# Reading the interface between a minibinder and an SH3 domain-containing protein

The starting design was a helical, 64-residue minibinder set against a largely loop-built surface of an SH3 domain-containing protein from Actinomycetes.

Target sequence: MALVVDKYVVIREFDTNVDANVELQNGDWIDISVTGSIWAGVWFTGRNGPNGWPGWSANNDSPLPGAAPFGVLGWTAEDNYFWIGSGMRRTYQNSTLGPGRTRLSFRINDDRPGNGDGAFIAKIQVWR

Starting binder: MRDFTPRENELIKELVKLFKENGVSSPHDAAPISKEVFKAKAGEDITYEDMVDMIAQAIKEYQQ

Predicted structure:
Amino acid sequence: MALVVDKYVVIREFDTNVDANVELQNGDWIDISVTGSIWAGVWFTGRNGPNGWPGWSANNDSPLPGAAPFGVLGWTAEDNYFWIGSGMRRTYQNSTLGPGRTRLSFRINDDRPGNGDGAFIAKIQVWR
Amino acid sequence: MRDFTPRENELIKELVKLFKENGVSSPHDAAPISKEVFKAKAGEDITYEDMVDMIAQAIKEYQQ
């Protein structure tokens, strides 16, 4: 395996689709780590890290219902939204992708973005 | 979580009741409701930090 992606991506509170400019294929080993903080615009929540507000379940209008609000999500066309939080380390696999490639993007699990501030920084490494 | 005074526990119960009555499903929904509760208590000497603690406890109880 060789390191084929090694980059940082900024994910702002108000962003709804942050293109990582990273293509994944089945068998890639992914190492994502996320740092930073945001304020989601809710007067009593304060700032949160990439794991969002644990103990609250996001509603059906959220990108990823049932997960913590305000945490970091990934997206691909094949997977739809999936949880990243403070990081993920796994082999990428999606049976519908086959021998192709898919594009990675990020957002925050927020049903009403845009009233806050701050950003997360994702460090993305892919080994192929 | 800290111990709450009897008055604080009374306010926590009020918050939980209002969250249930309004079908609160996100912190964005809880924000205006909780703001109105504490605005109505402006004559009481409740700090921002105490309000946050009470809201956090009410959310915990509401979601069980």

Helices 2 and 3 of the binder gathered around the target's Trp43 and Phe44. Nearby, binder Pro27 and His28 lay against target Val42 and Phe70, while binder Ser25, Ser26 and His28 hydrogen-bonded to target Asn59, Asp111 and Asp110, respectively.

All structures and changes in binding described here were predicted, not measured. Each variant was built on the best design so far, the incumbent, and compared with it.

## 1. Phe38 to Asp

After Phe38 was changed to Asp in helix 2, the predicted interface was far less stable. The phenyl ring had rested against target Trp43, and the variant could not be placed reliably. A short, charged carboxylate was probably a poor partner for the broad indole ring.

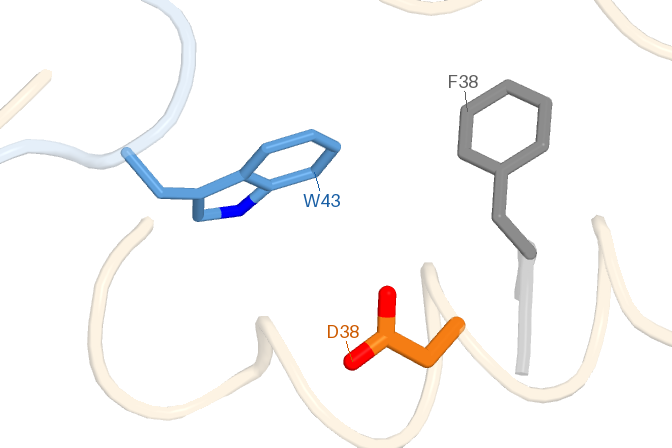
Phe38 to Asp near target Trp43, with the variant laid onto the earlier design's pose (old side chain gray, new one orange, target residues blue). In every panel, a dashed line is a polar contact in that particular model; the discussion ignores those that don't recur across predictions.

## 2. His28 to Tyr and Ala31 to Trp

The variant with His28 to Tyr and Ala31 to Trp, both in helix 2, was predicted to engage the target far less strongly than the incumbent. His28 had hydrogen-bonded to target Asp110, and the Ala31 backbone to target Trp43. No dependable pose emerged; either larger ring might have crowded the interface.

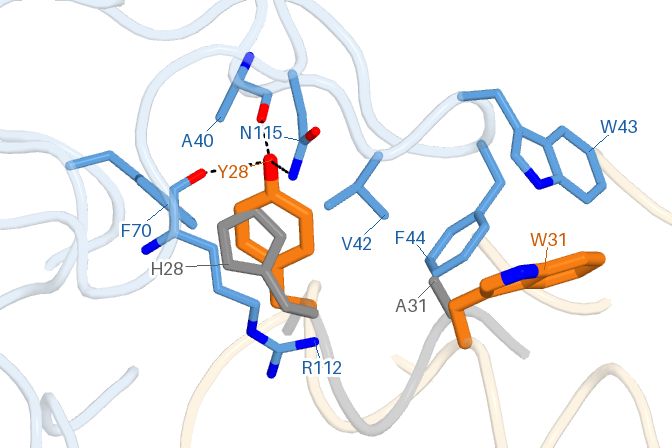
His28 to Tyr and Ala31 to Trp, with target Val42, Trp43, Phe70 and Arg112.

## 3. Tyr48 to Glu and Gln63 to Asn

With Tyr48 to Glu and Gln63 to Asn in helix 3, the binder was expected to bind less avidly than the incumbent. Tyr48 had leaned on target Trp43 and hydrogen-bonded to its backbone, whereas Glu48 made no lasting contact. Position 63 only grazed the target before and after, so suspicion fell on the lost tyrosine.

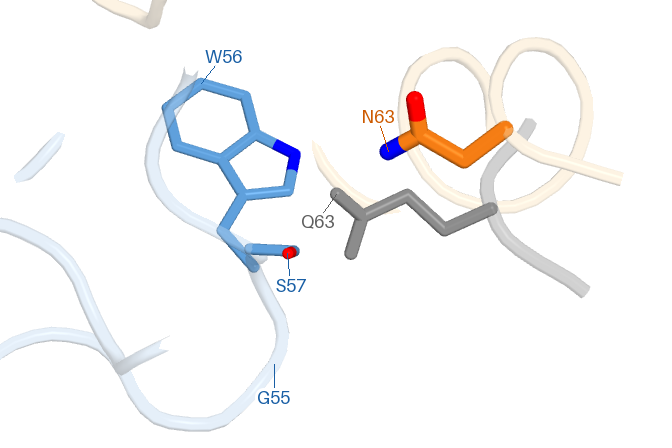
Gln63 to Asn, with target Gly55, Trp56 and Ser57.

## 4. Ala30 to Asp

Relative to the incumbent, Ala30 to Asp in helix 2 sharply lowered predicted affinity. The alanine methyl had sat against target Phe44, and the variant found no convincing placement. Burying a carboxylate there would probably strip away its water without supplying a polar partner.

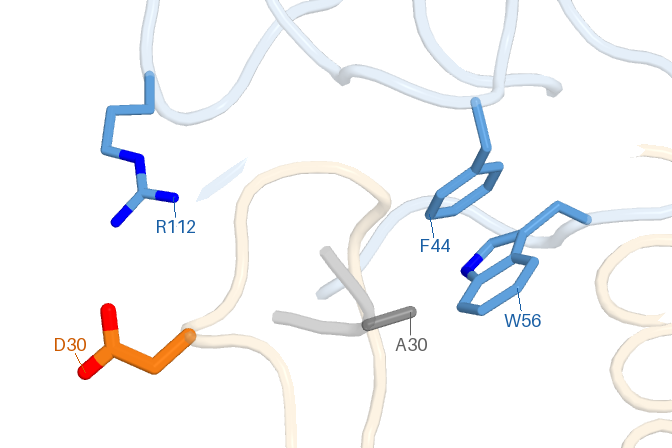
Ala30 to Asp, laid onto the earlier design's pose, with target Phe44, Trp56 and Arg112.

## 5. Gln63 to Asn

After Gln63 to Asn alone, the modelled interface was about as stable as before. At the end of helix 3, glutamine had skimmed target Gly55, Trp56 and Ser57, and asparagine still brushed Gly55 and Trp56. Shortening this peripheral amide apparently mattered little, and the mutation was not kept.

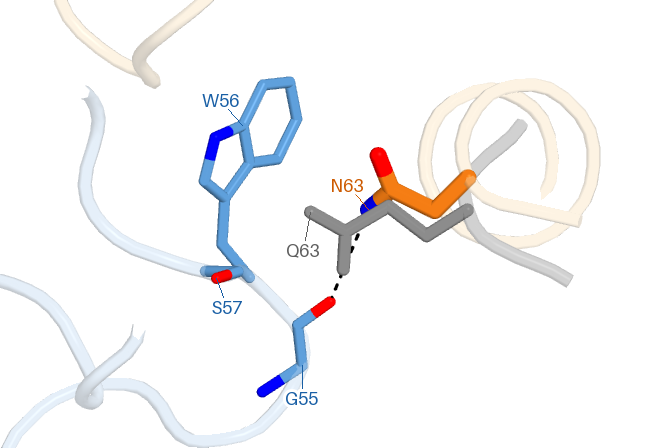
Gln63 to Asn beside target Gly55, Trp56 and Ser57.

## 6. Tyr48 to Glu

The variant carrying only Tyr48 to Glu was computed to engage the target less strongly than the incumbent. Glutamate scarcely reached target Trp43, having neither a ring to cover it nor a hydroxyl to donate a hydrogen bond. This mutation alone could account for the setback in variant 3.

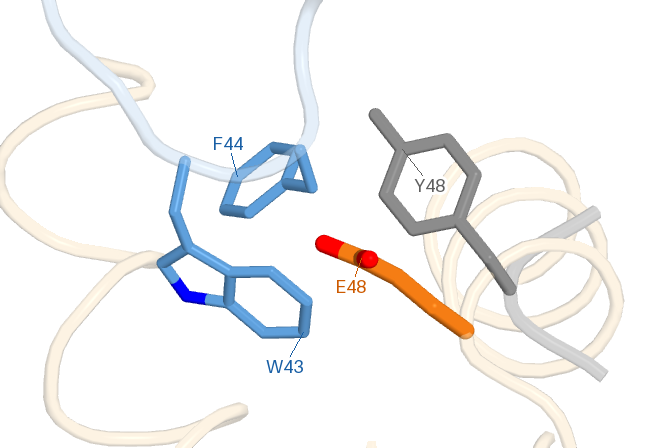
Tyr48 to Glu, with target Trp43 and Phe44.

## 7. Ala30 to Arg

The binder with Ala30 to Arg was expected to bind far less avidly than the incumbent. Alanine's contact with target Phe44 gave way to an uncertain pose. Since both charges had now fared badly, the site seemed to call for something small and nonpolar.

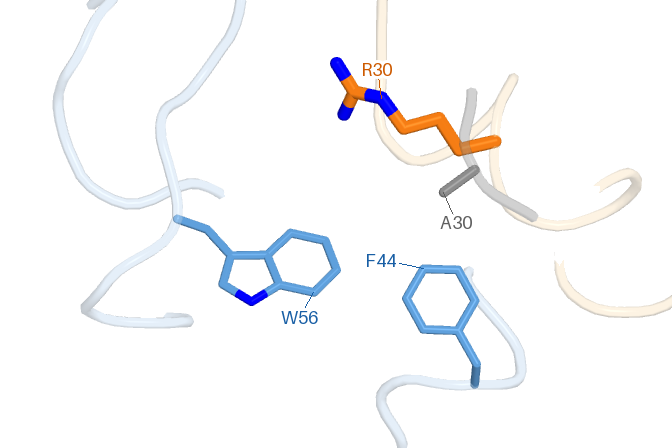
Ala30 to Arg, with target Phe44 and Trp56.

## 8. Ser26 to His and Ile55 to Arg

Together, Ser26 to His and Ile55 to Arg greatly lowered predicted affinity. The loop serine had hydrogen-bonded to target Asp111, while the helix 3 isoleucine had nestled against target Trp43 and Phe44. The complex could not be modelled with confidence. Bulk in the loop, charge among the aromatic rings, or both may have been responsible.

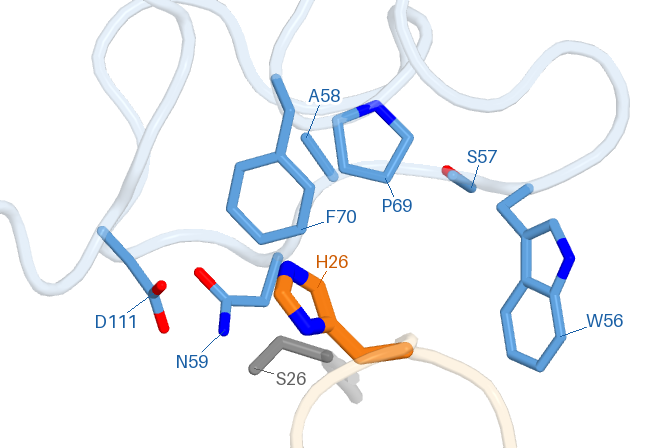
Ser26 to His, with target Trp56, Asn59, Phe70 and Asp111.

## 9. His28 to Gly

The computed interface after His28 to Gly was much less stable. Histidine had fitted against target Val42, Phe70 and Arg112 while hydrogen-bonding to Asp110, and without it the binder had no well-defined position. Glycine offered no side chain for those contacts and may also have loosened helix 2.

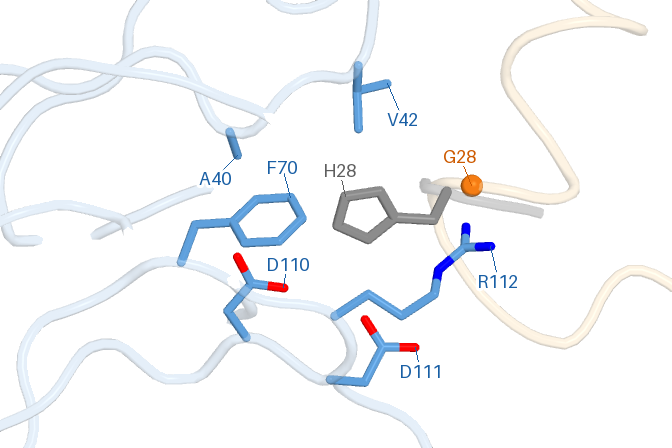
His28 to Gly, with target Val42, Phe70, Asp110 and Arg112.

## 10. Ala31 to Leu

The Ala31 to Leu variant was predicted to engage the target much less strongly than the incumbent. Alanine's backbone hydrogen bond to target Trp43 implied a close approach, which a branched leucine probably obstructed. No trustworthy pose resulted, and the starting design remained the incumbent.

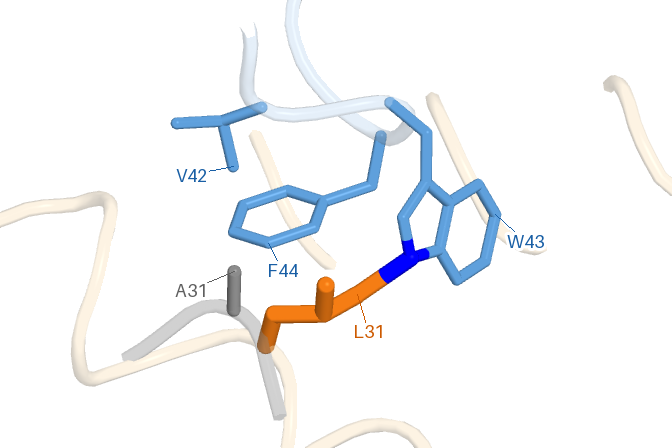
Ala31 to Leu, with target Val42, Trp43 and Phe44.

## 11. Ser25 to Thr and Met51 to Gln

With Ser25 to Thr and Met51 to Gln, the binder was expected to bind more avidly, and it became the incumbent. In the loop, Thr25 kept the hydrogen bond to target Asn59 and added a backbone hydrogen bond to target Trp56, which binder Ala30 now also touched. In helix 3, Gln51 met target Trp43 more lightly than methionine had. Threonine's branching may have steadied the loop, but neither mutation was tested alone.

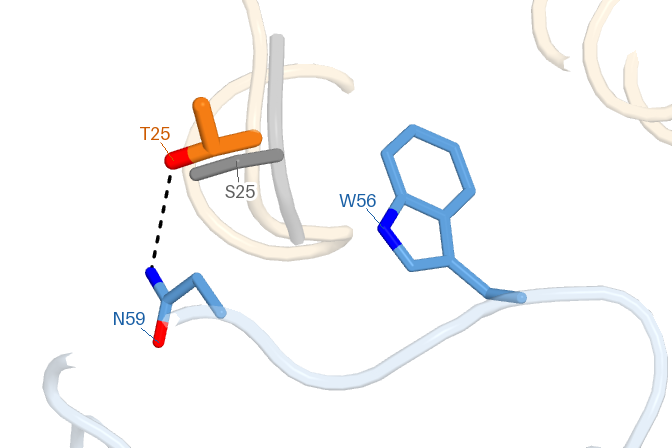
Ser25 to Thr, with target Trp56 and Asn59.

## 12. Gln51 to Ile

Against the new incumbent, Gln51 to Ile lowered predicted affinity. Isoleucine made fuller contact with target Trp43, but binder Ala30 lost touch with target Trp56. The branched side chain may have shifted the binder, gaining local packing at the expense of the wider fit.

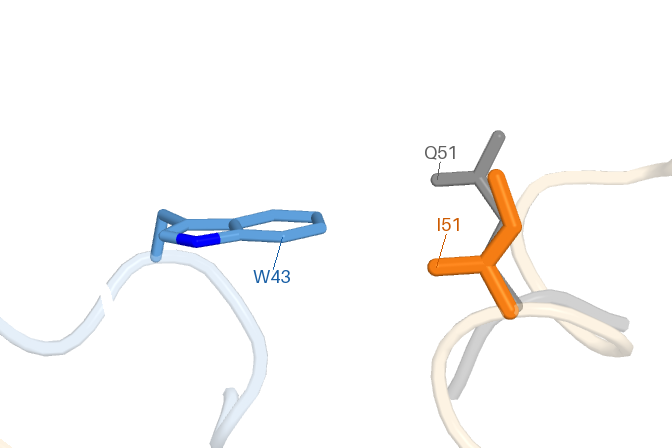
Gln51 to Ile, with target Trp43.

## 13. Ile55 to Val

After Ile55 to Val, the modelled interface was more stable, and the mutation was carried forward. Valine preserved the contacts with target Trp43 and Phe44, while binder Pro27 newly reached Phe44 and binder Val52 reached Trp43. Trimming one carbon plausibly let both helices settle closer while keeping the site nonpolar.

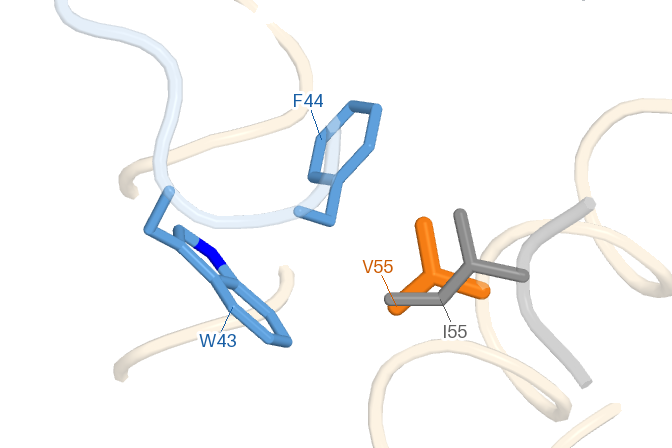
Ile55 to Val, with target Trp43 and Phe44.

## 14. Ala31 to Gln

The Ala31 to Gln variant was computed to engage the target less strongly than the incumbent. Alanine had touched target Val42 and hydrogen-bonded through its backbone to Trp43. Glutamine lay against both and hydrogen-bonded to the target backbone at Gly41 and Trp43. These contacts did not explain the decline, although accommodating the longer side chain may have carried a cost.

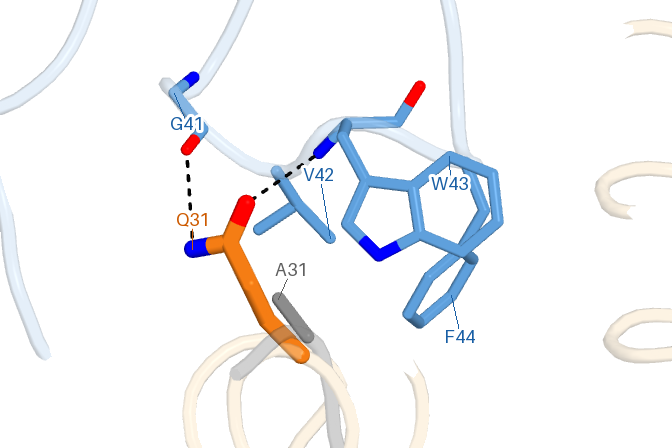
Ala31 to Gln, with target Gly41, Val42, Trp43 and Phe44.

## 15. Ala31 to Met

The binder with Ala31 to Met was expected to bind much less avidly than the incumbent. Methionine pressed against target Val42 and Trp43, and binder Ile59 reached target Trp53, but binder Ser34 lost its hydrogen bond to Trp43. Every larger residue tried at position 31 had fared worse, suggesting a lack of room.

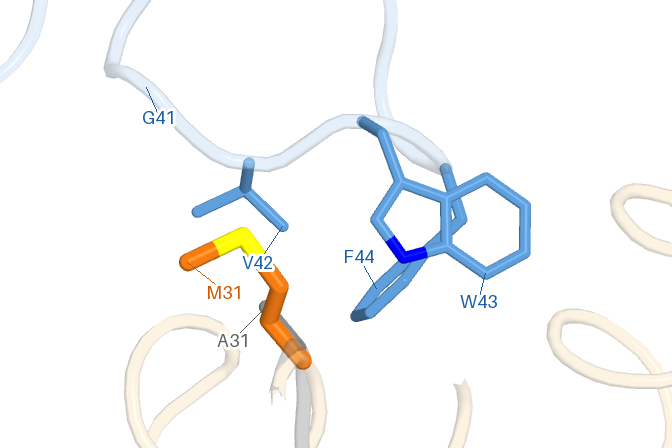
Ala31 to Met, with target Gly41, Val42, Trp43 and Phe44.

## 16. Ala56 to Leu

With the incumbent as the baseline, Ala56 to Leu in helix 3 raised predicted affinity and was retained. Alanine had made no persistent contact, whereas leucine reached target Trp53. The longer nonpolar side chain probably buried more of that ring, extending the hydrophobic interface.

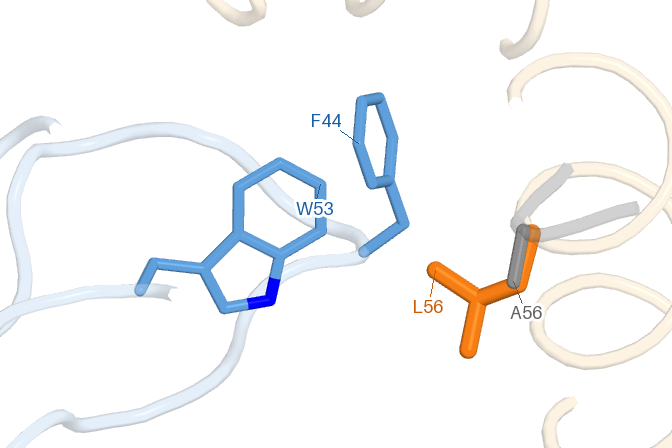
Ala56 to Leu, with target Phe44 and Trp53.

## 17. His28 to Glu and Lys35 to Glu

After His28 to Glu and Lys35 to Glu, the predicted interface was far less stable. Glu28 retained histidine's packing partners but lost its hydrogen bond and brought negative charge close to target Asp110 and Asp111. Glu35 only grazed target Trp43, where lysine had rested. Despite new contacts elsewhere, binder Thr25 and Ser26 lost their hydrogen bonds to target Asn59 and Asp111, respectively. Repulsion was a likely contributor, though neither mutation was isolated.

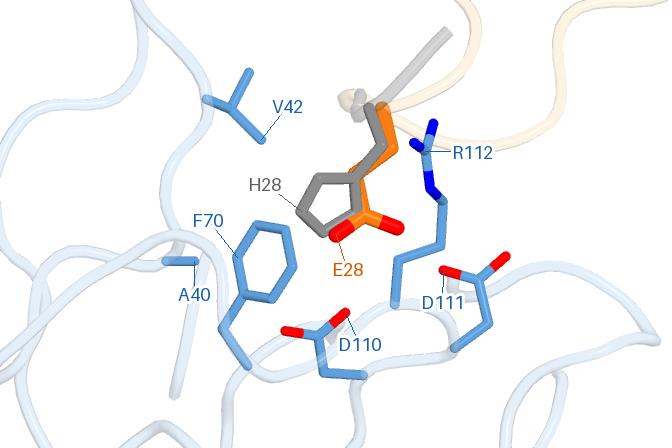
His28 to Glu, with target Val42, Phe70, Asp110, Asp111 and Arg112.

## 18. Lys35 to Arg

The Lys35 to Arg variant was predicted to engage the target about as strongly as the incumbent and was not adopted. Both side chains extended from helix 2 to lie against target Trp43. Each being long and positively charged, they apparently served equally well beside the indole.

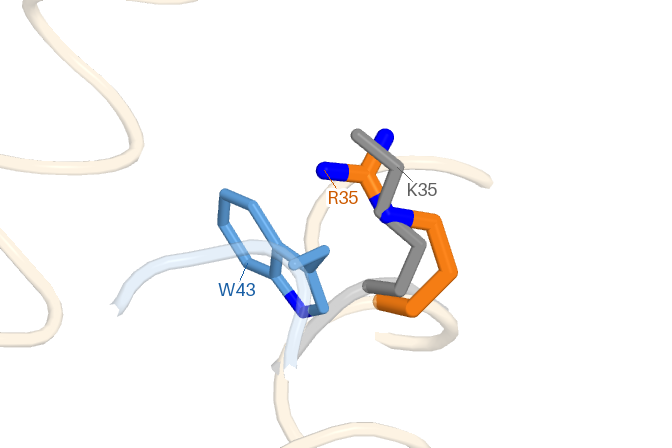
Lys35 to Arg, with target Trp43.

## What the target wants from a binder

The best design was variant 16, combining Ser25 to Thr, Met51 to Gln, Ile55 to Val and Ala56 to Leu. Its predicted binding was far better than that of the start, and its interface was modelled with confidence.

Final binder: MRDFTPRENELIKELVKLFKENGVTSPHDAAPISKEVFKAKAGEDITYEDQVDMVLQAIKEYQQ

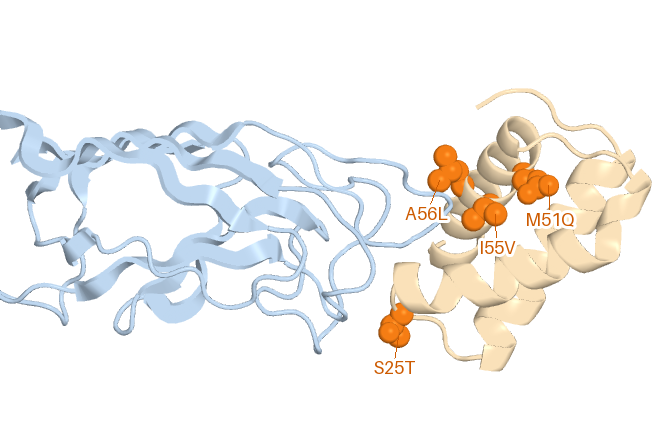
The whole final complex, with the target pale blue, the binder pale orange and side chains that differ from the start as orange spheres.

The predictions favored closely fitted, largely nonpolar cover for target Trp43, Phe44, Trp53 and Trp56. On the binder, that meant aromatic rings at 38 and 48, alanines at 30 and 31, a compact valine at 55 and a longer leucine at 56, supported by Pro27, Val52 and Ile59. Beside the target's Asn59, Asp110 and Asp111, the favored design carried small hydroxyl side chains at 25 and 26 and a histidine at 28 that both packed and hydrogen-bonded. Binder positions 35 and 63 tolerated conservative changes.

The predictions disfavored charge at binder position 30, acidic replacements for the rings at 38 and 48, extra bulk at 31, isoleucine in place of Gln51, and removal of His28. Negative charge near the target's aspartates also appeared unfavorable. Added contacts seemed to help only where there was room for them and the surrounding fit survived.